User: The target is the archaeal DNA-directed RNA polymerase subunit Rpo11: MELKVVSKDKNSIEIEMDKDETFINPLKEKLLLDNNVDIAICKTEHPLLDRPRIFVRVKKGKPADVLTKAVKDFENDIKSFNTSFEKAEK

The starting minibinder is: SSSSAFDRFLDRNEEELYRPFRRVVRSDRSPEEKRRLIRVLTRTFILFFRSYGVPNEGIIRLLRRMRRKVREDGGGEDLIEVIEEFERELRR

This is the structural model for those sequences.
């Protein structure tokens, strides 16, 4: 299932992900490395019943942009991994 | 299957993910060298995605896509079996 915006403010956004969403951890890792991210919190109120939520607050600009950047940054890590493997296989 | 955000991510990135597999599959290497490289590549992909906290079920979905691409690309059953062995190990 797709990402669902739960709330949005000038500098923050909260999204809800599917209960068993595999992508939450890669996304969280990239958000925590982003210098524009003031706060990134992943929480699940009732782990057995509720879907996980990611709350992100940014220092400047649009909070949704850091989510988009986080996905792109993970894609770039895959590209770098592939390039490194191809070089080593020679 | 292809309804989750991760499945959509895999769909969008399938060709990039497959690229190193394709180079091995289409190379002039011996069958044994191809099996060795597919084994190394698959294990390394598992470790990479694990380092980002992707659970085994997500990695299995990735490997199933790679196995399908190997078959479509004309890869031998021996290469497919290497990938399948990792899928079985991840399910344990």
């Amino acid at each position: 299932m797709e990402l669902k915006v739960v709330s949005k403010d000038k500098n923050s956004i909260e999204i809800e992900m599917d209960k068993d969403e595999t992508f939450i951890n890669p996304l969280k890792e990239k958000l925590l490395l982003d210098n524009n991210v003031d706060i990134a919190i992943c929480k699940t109120e009732h782990p057995l019943l509720d879907r996980p939520r990611i709350f992100v607050r940014v220092k400047k600009g649009k909070p949704a942009d850091v989510l988009t950047k986080a996905v792109k940054d993970f894609e770039n890590d895959i590209k770098s991994f592939n390039t490194s493997f191809e070089k080593a296989e020679k | 299957s292809s309804s989750s955000a991760f499945d959509r991510f895999l769909d969008r990135n399938e060709e990039e993910l497959y690229r190193p597999f394709r180079r091995v599959v289409r190379s002039d290497r011996s069958p044994e060298e191809k099996r060795r490289l597919i084994r190394v590549l698959t294990r390394t992909f598992i470790l990479f995605f694990r380092s980002y906290g992707v659970p085994n079920e997500g990695i299995i979905r990735l490997l199933r896509r790679m196995r399908r691409k190997v078959r479509e690309d004309g890869g031998g059953e021996d290469l497919i079996e290497v990938i399948e062995e990792f899928e079985r190990e991840l399910r344990r």

Expert: Every structure and effect described here is predicted, and none rests on binding measurements.

User: What do E16L, L37M and V54T do to the binder?

Expert: Predicted affinity decreases, so the starting sequence remains the working design. E16, in helix 2, lay against target K79 and hydrogen-bonded to N82. L37, in helix 3, grazed target F85 and E89, while loop residue V54 rested on target T22 and P26. The variant has no reliable pose, leaving the cause unclear.

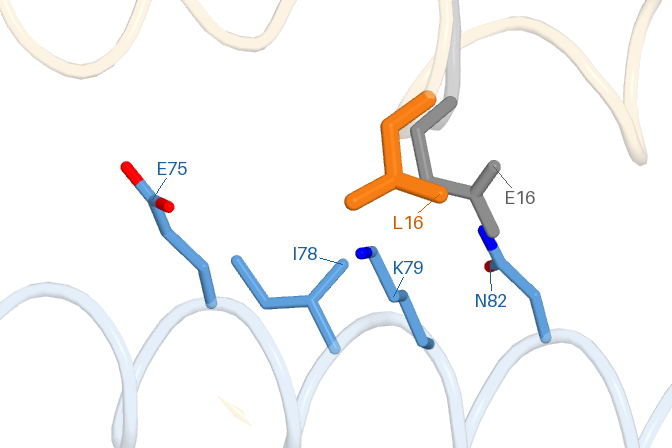
E16L near target E75, I78, K79 and N82, with the old side chain gray, the new one orange and target residues blue. In every panel, a dashed line is a polar contact in that particular model; the text follows the consensus of the predictions, so the two can differ.

User: What about S3I with F9Y?

Expert: Computed binding goes down sharply, and the pair is dropped. S3, in helix 1, had no stable contact, whereas F9, in helix 2, nestled against target F23, F74, E75 and I78. A hydroxyl may be costly in that largely nonpolar patch, but the new pose is too uncertain to tell.

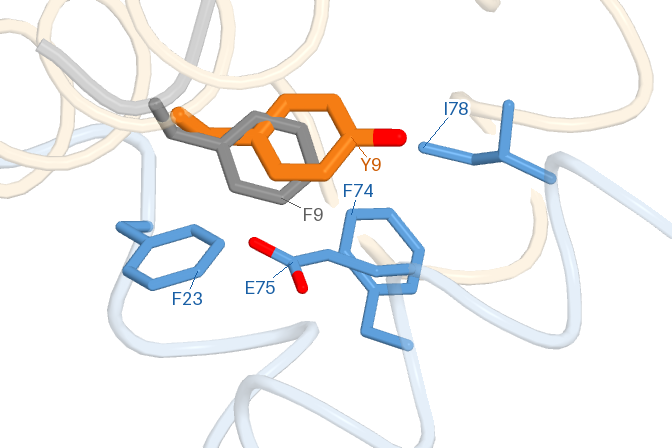
F9Y laid onto the earlier pose, with target F23, F74, E75 and I78.

User: And F9L, E16D and F45M?

Expert: Predicted affinity is about the same, so the working design stands. L9 keeps target F23 and F74 but loses E75 and I78. The shorter D16 retains only its backbone hydrogen bond to target N82. In helix 3, M45 covers target F81 as F45 did, suggesting that a ring is optional there.

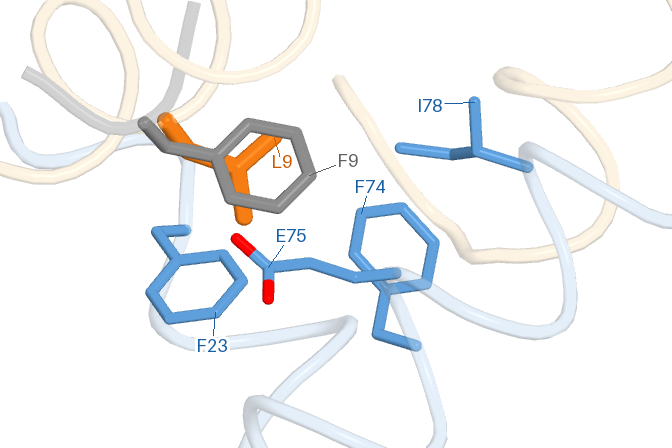
F9L with target F23, F74, E75 and I78.

User: How does R29H fare?

Expert: Computed binding holds steady, and R29 stays. Histidine gives up this loop's salt bridge to target E89, which therefore seems to contribute little.

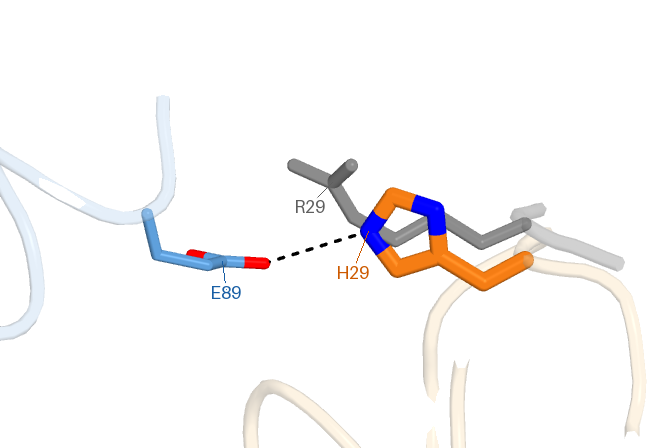
R29H with target E89.

User: What happens with E16A and R23H?

Expert: They are predicted to diminish binding and are discarded. Alanine cannot make E16's side-chain hydrogen bond to target N82, and mostly neutral histidine is a poor replacement in helix 2 for R23's salt bridge to target E86. Either could matter, but no dependable pose emerges.

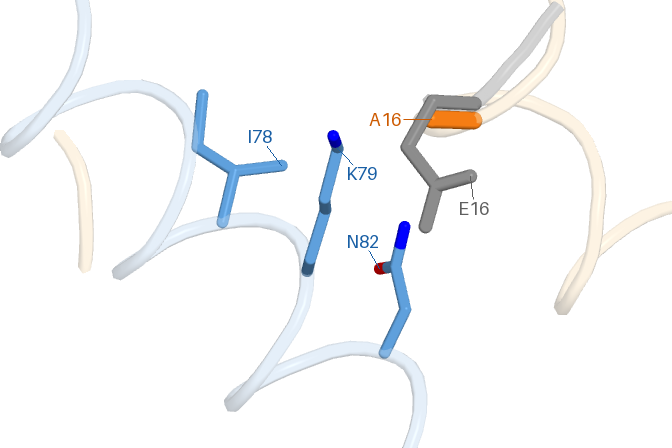
E16A with target I78, K79 and N82.

User: What about F6Y, R19M and Y52F?

Expert: Predicted affinity barely moves, and none is kept. The binder does shift, however. Position 6, in helix 1, leaves target E21, T22 and F23 for F81. Position 19, in helix 2, trades a salt bridge with target E86 for contact with N25. Y52, in helix 3, lay across target P26, E29, K30 and F74 and hydrogen-bonded to D77; F52 instead meets E75, I78 and N82.

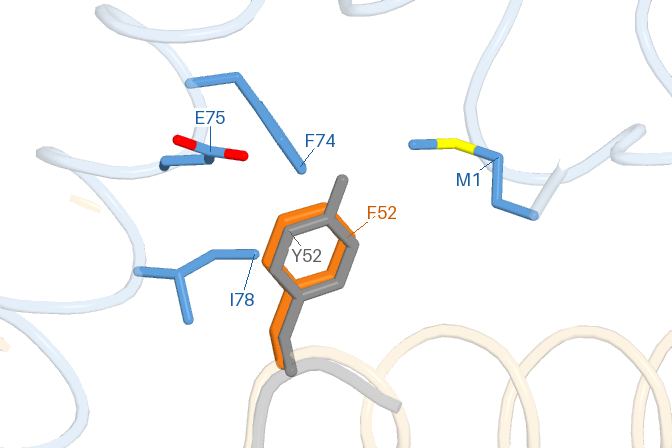
Y52F with target M1, F74, E75 and I78, the old binder laid onto the new pose.

User: And N13L?

Expert: Predicted affinity increases greatly, making this the working design. N13, in helix 2, touched and hydrogen-bonded to target E75. Leucine settles among target F23, V71, F74, E75 and I78, and burying that mostly hydrophobic surface probably outweighs the lost bond. The pose also shifts, with binder F6 leaving target E21 and T22 for L3 and L67.

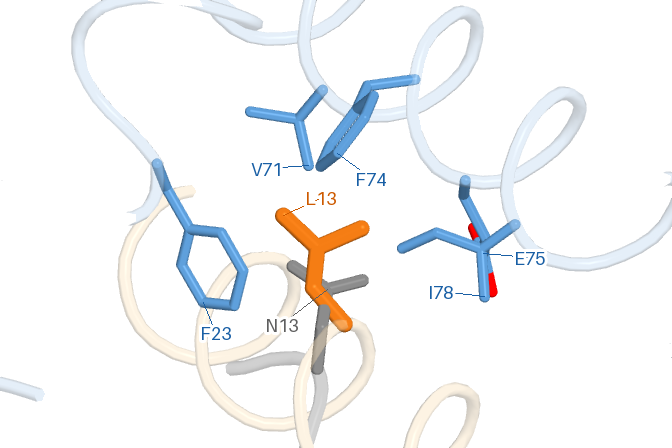
N13L with target F23, V71, F74, E75 and I78, the old binder laid onto the new pose.

User: What do R8N, E16V and T44G do?

Expert: Computed binding goes up, and all three join the working design. In the shifted pose, E16 sat near the like charge of target E75. V16 removes that clash and touches target E75, I78 and K79, keeping the backbone bond to N82. Loop position 8 has no lasting contact before or after, and G44, in helix 3, only brushes target F81, where threonine packed. Valine is a plausible cause, though it is not isolated.

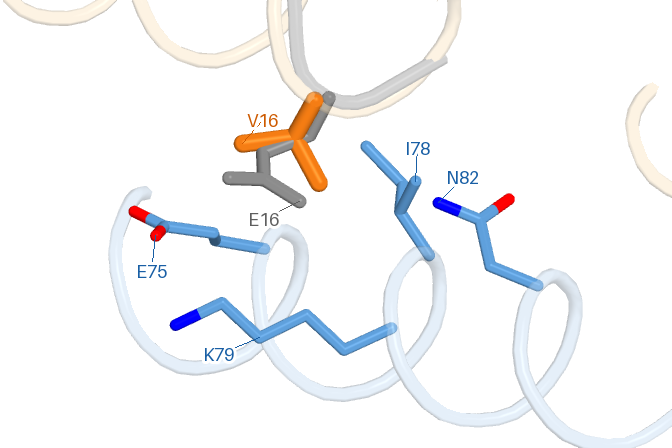
E16V with target E75, I78, K79 and N82.

User: How about L13R, E14D and R65W?

Expert: Predicted affinity decreases steeply, so they are set aside. R13 touches only target M1 and F23, abandoning V71, F74, E75 and I78. D14, in helix 2, loses target M1, and W65, in helix 4, loses faint contacts with M1 and T22. Placing a charge at leucine's hydrophobic site is the likeliest problem.

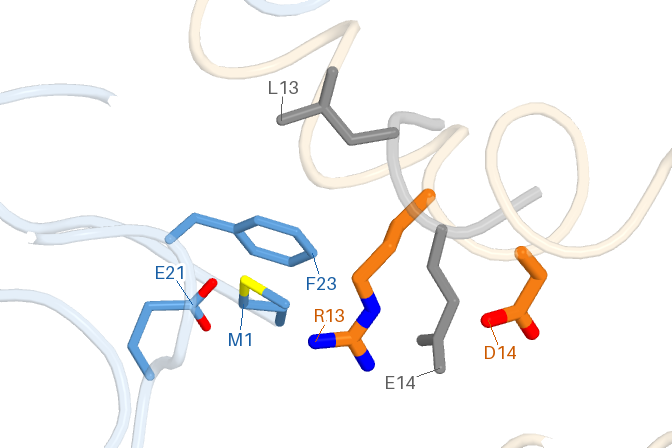
L13R and E14D with target M1, E21 and F23, the old binder laid onto the new pose.

User: And R12K with G44D?

Expert: Computed binding is essentially unchanged, and neither is adopted. In helix 2, K12 preserves arginine's salt bridge to target E75 and its proximity to the like-charged K79. D44 restores contact with target F81 to no evident benefit.

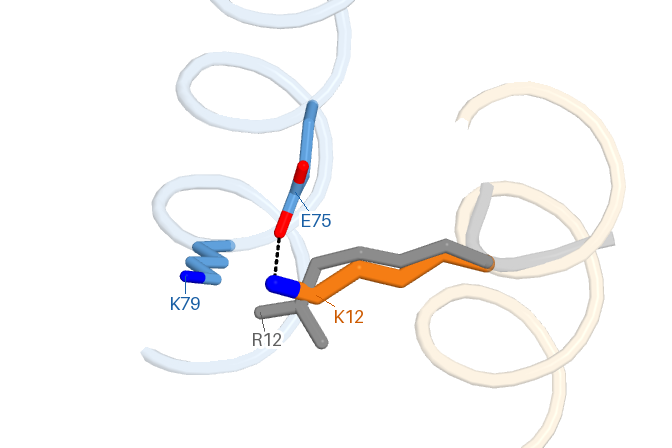
R12K with target E75 and K79.

User: What does F6L do alone?

Expert: Predicted affinity stays level, so the working design keeps F6. Leucine holds target L3 and L67 while releasing V5 and A64. A smaller hydrophobic side chain apparently suffices.

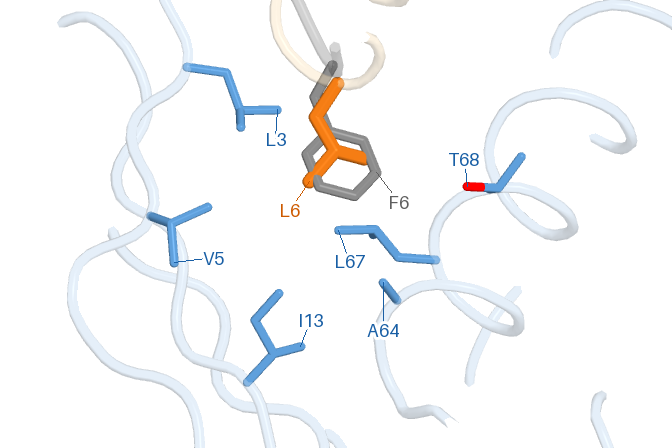
F6L with target L3, V5, I13, A64, L67 and T68.

User: And D11F?

Expert: There is no real change in computed binding, and D11 remains. This helix 2 aspartate only grazed target M1, and the ring finds no consistent partner to bury itself against.

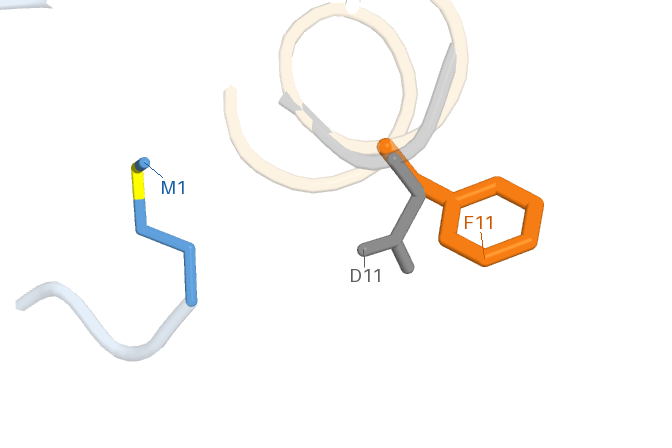
D11F with target M1.

User: What about R29Q and F45N?

Expert: Predicted affinity is much as before, so the pair is not retained. Q29 reduces the salt bridge with target E89 to a glancing touch. N45 rests on target F81, which F45 scarcely reached in this pose. Both positions seem tolerant.

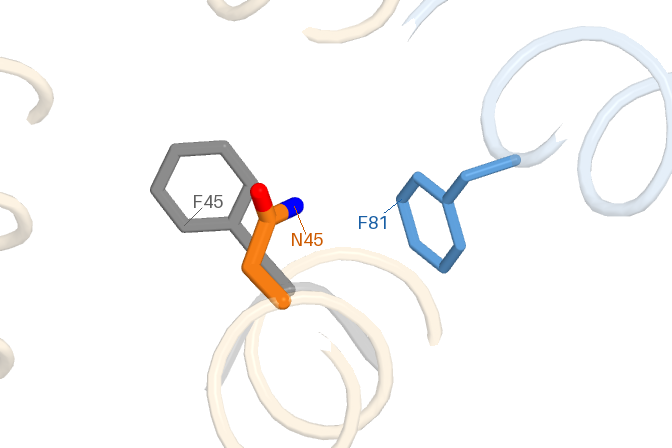
F45N with target F81.

User: How do L37Y and L41M fare?

Expert: These helix 3 substitutions are predicted to diminish binding and are left behind. Y37 keeps target E89 but loses F85, while M41 keeps F85 but loses F81. Binder V24 and V40 also come off target F85. The leucines probably fit this aromatic surface more snugly.

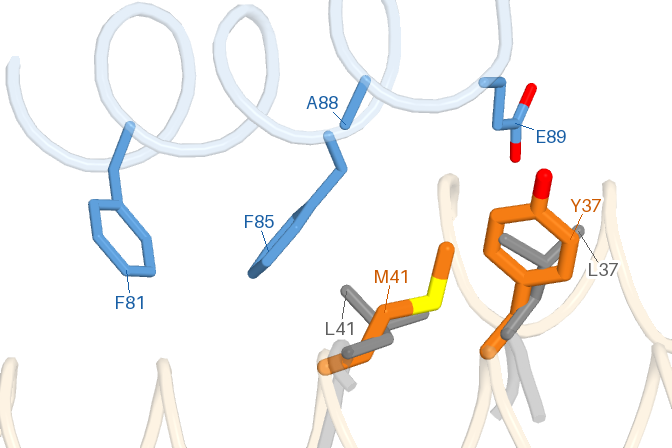
L37Y and L41M with target F81, F85, A88 and E89.

User: What happens when F6L is paired with L10E?

Expert: The pair is predicted to boost binding and enters the working design. L6 contacts target L3, L67 and T68. In helix 2, L10 touched target M1, L3, M17 and F23; E10 keeps the latter two and hydrogen-bonds to the backbone of D18 and K19, despite D18's like charge. Binder N8 also gains hydrogen bonds to target M1. Since F6L alone was neutral, L10E probably drives the gain, perhaps by anchoring this end of the binder.

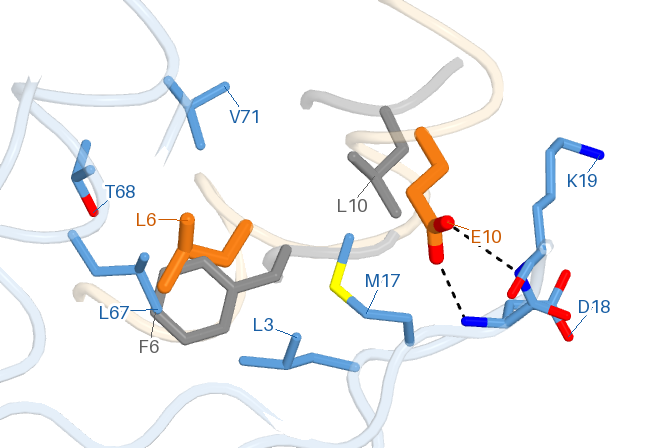
L10E and F6L with target L3, M17, D18, K19, L67, T68 and V71.

User: And F9V, L13K and Y52R?

Expert: Computed binding goes down a long way, leaving the working design as it is. F9 now lay among target L3, I15, M17, L27 and V71, and valine reaches only L3 and V71. K13 keeps leucine's neighbors and forms a salt bridge with target E75, but brings charge into a hydrophobic patch. R52 pairs with target D77 yet loses tyrosine's packing on P26, E29 and F74. The new salt bridges apparently cannot repay the lost nonpolar burial.

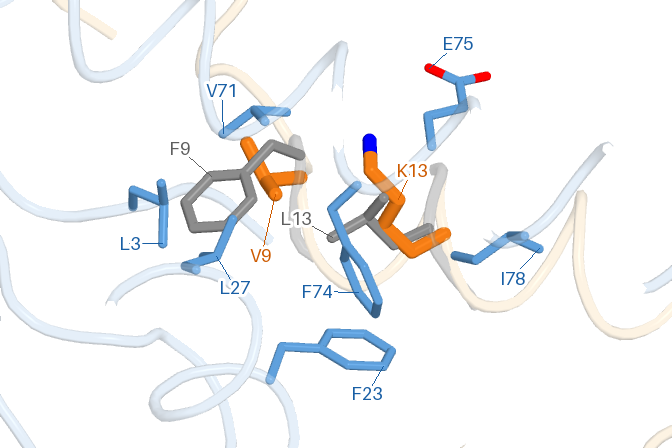
L13K and F9V with target L3, F23, L27, V71, F74, E75 and I78.

User: What about E10Q with L17V?

Expert: Predicted affinity hardly changes, and neither is carried forward. Q10 touches target M1 and F23 without the backbone bonds to D18 and K19. V17, in helix 2, keeps target I78 but loses F23. The contacts do not explain why these losses cost nothing, and they caution against treating E10's bonds as essential.

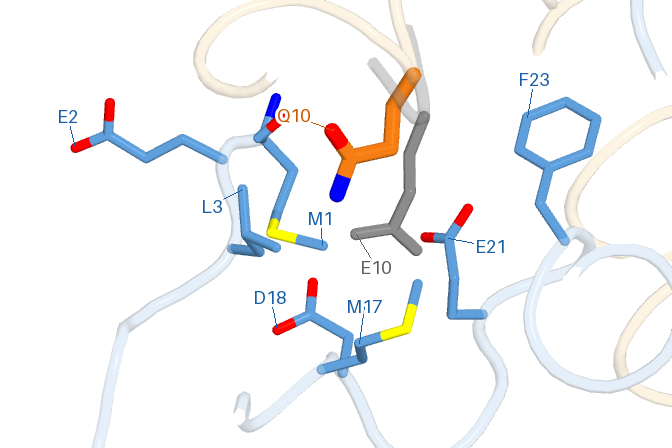
E10Q with target M1, E2, L3, M17, D18, E21 and F23.

User: Which design is best overall, and what does this target want?

Expert: The best carries F6L, R8N, L10E, N13L, E16V and T44G, with a confidently modelled interface and far higher predicted affinity than the start: SSSSALDNFEDRLEEVLYRPFRRVVRSDRSPEEKRRLIRVLTRGFILFFRSYGVPNEGIIRLLRRMRRKVREDGGGEDLIEVIEEFERELRR

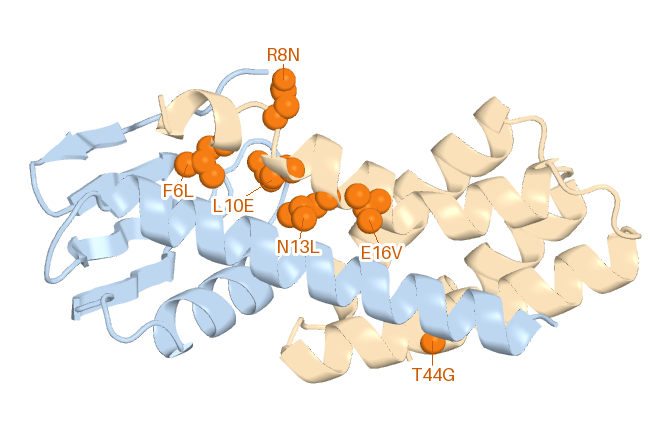
The whole final complex, target pale blue and binder pale orange, with side chains that differ from the start as orange spheres.

The predictions most clearly favor leucine at binder position 13, against target F23, F74 and I78. Around it, they favor a bulky nonpolar residue at 9, valine at 16, and leucines at 37 and 41 over target F85 and F81. Binder F48, F49 and Y52 extend the aromatic packing around target F74, although 48 and 49 are never varied. Position 6 accepts leucine or phenylalanine, and 10 accepts glutamate or glutamine. Positions 11, 29, 44 and 45 appear forgiving.

Designs with a charge at 13, tyrosine or valine at 9, arginine at 52, or replacements for both helix 3 leucines are disfavored, though each of those changes comes with other substitutions. Overall, the predictions favor filling the target's hydrophobic surface over adding salt bridges at its expense.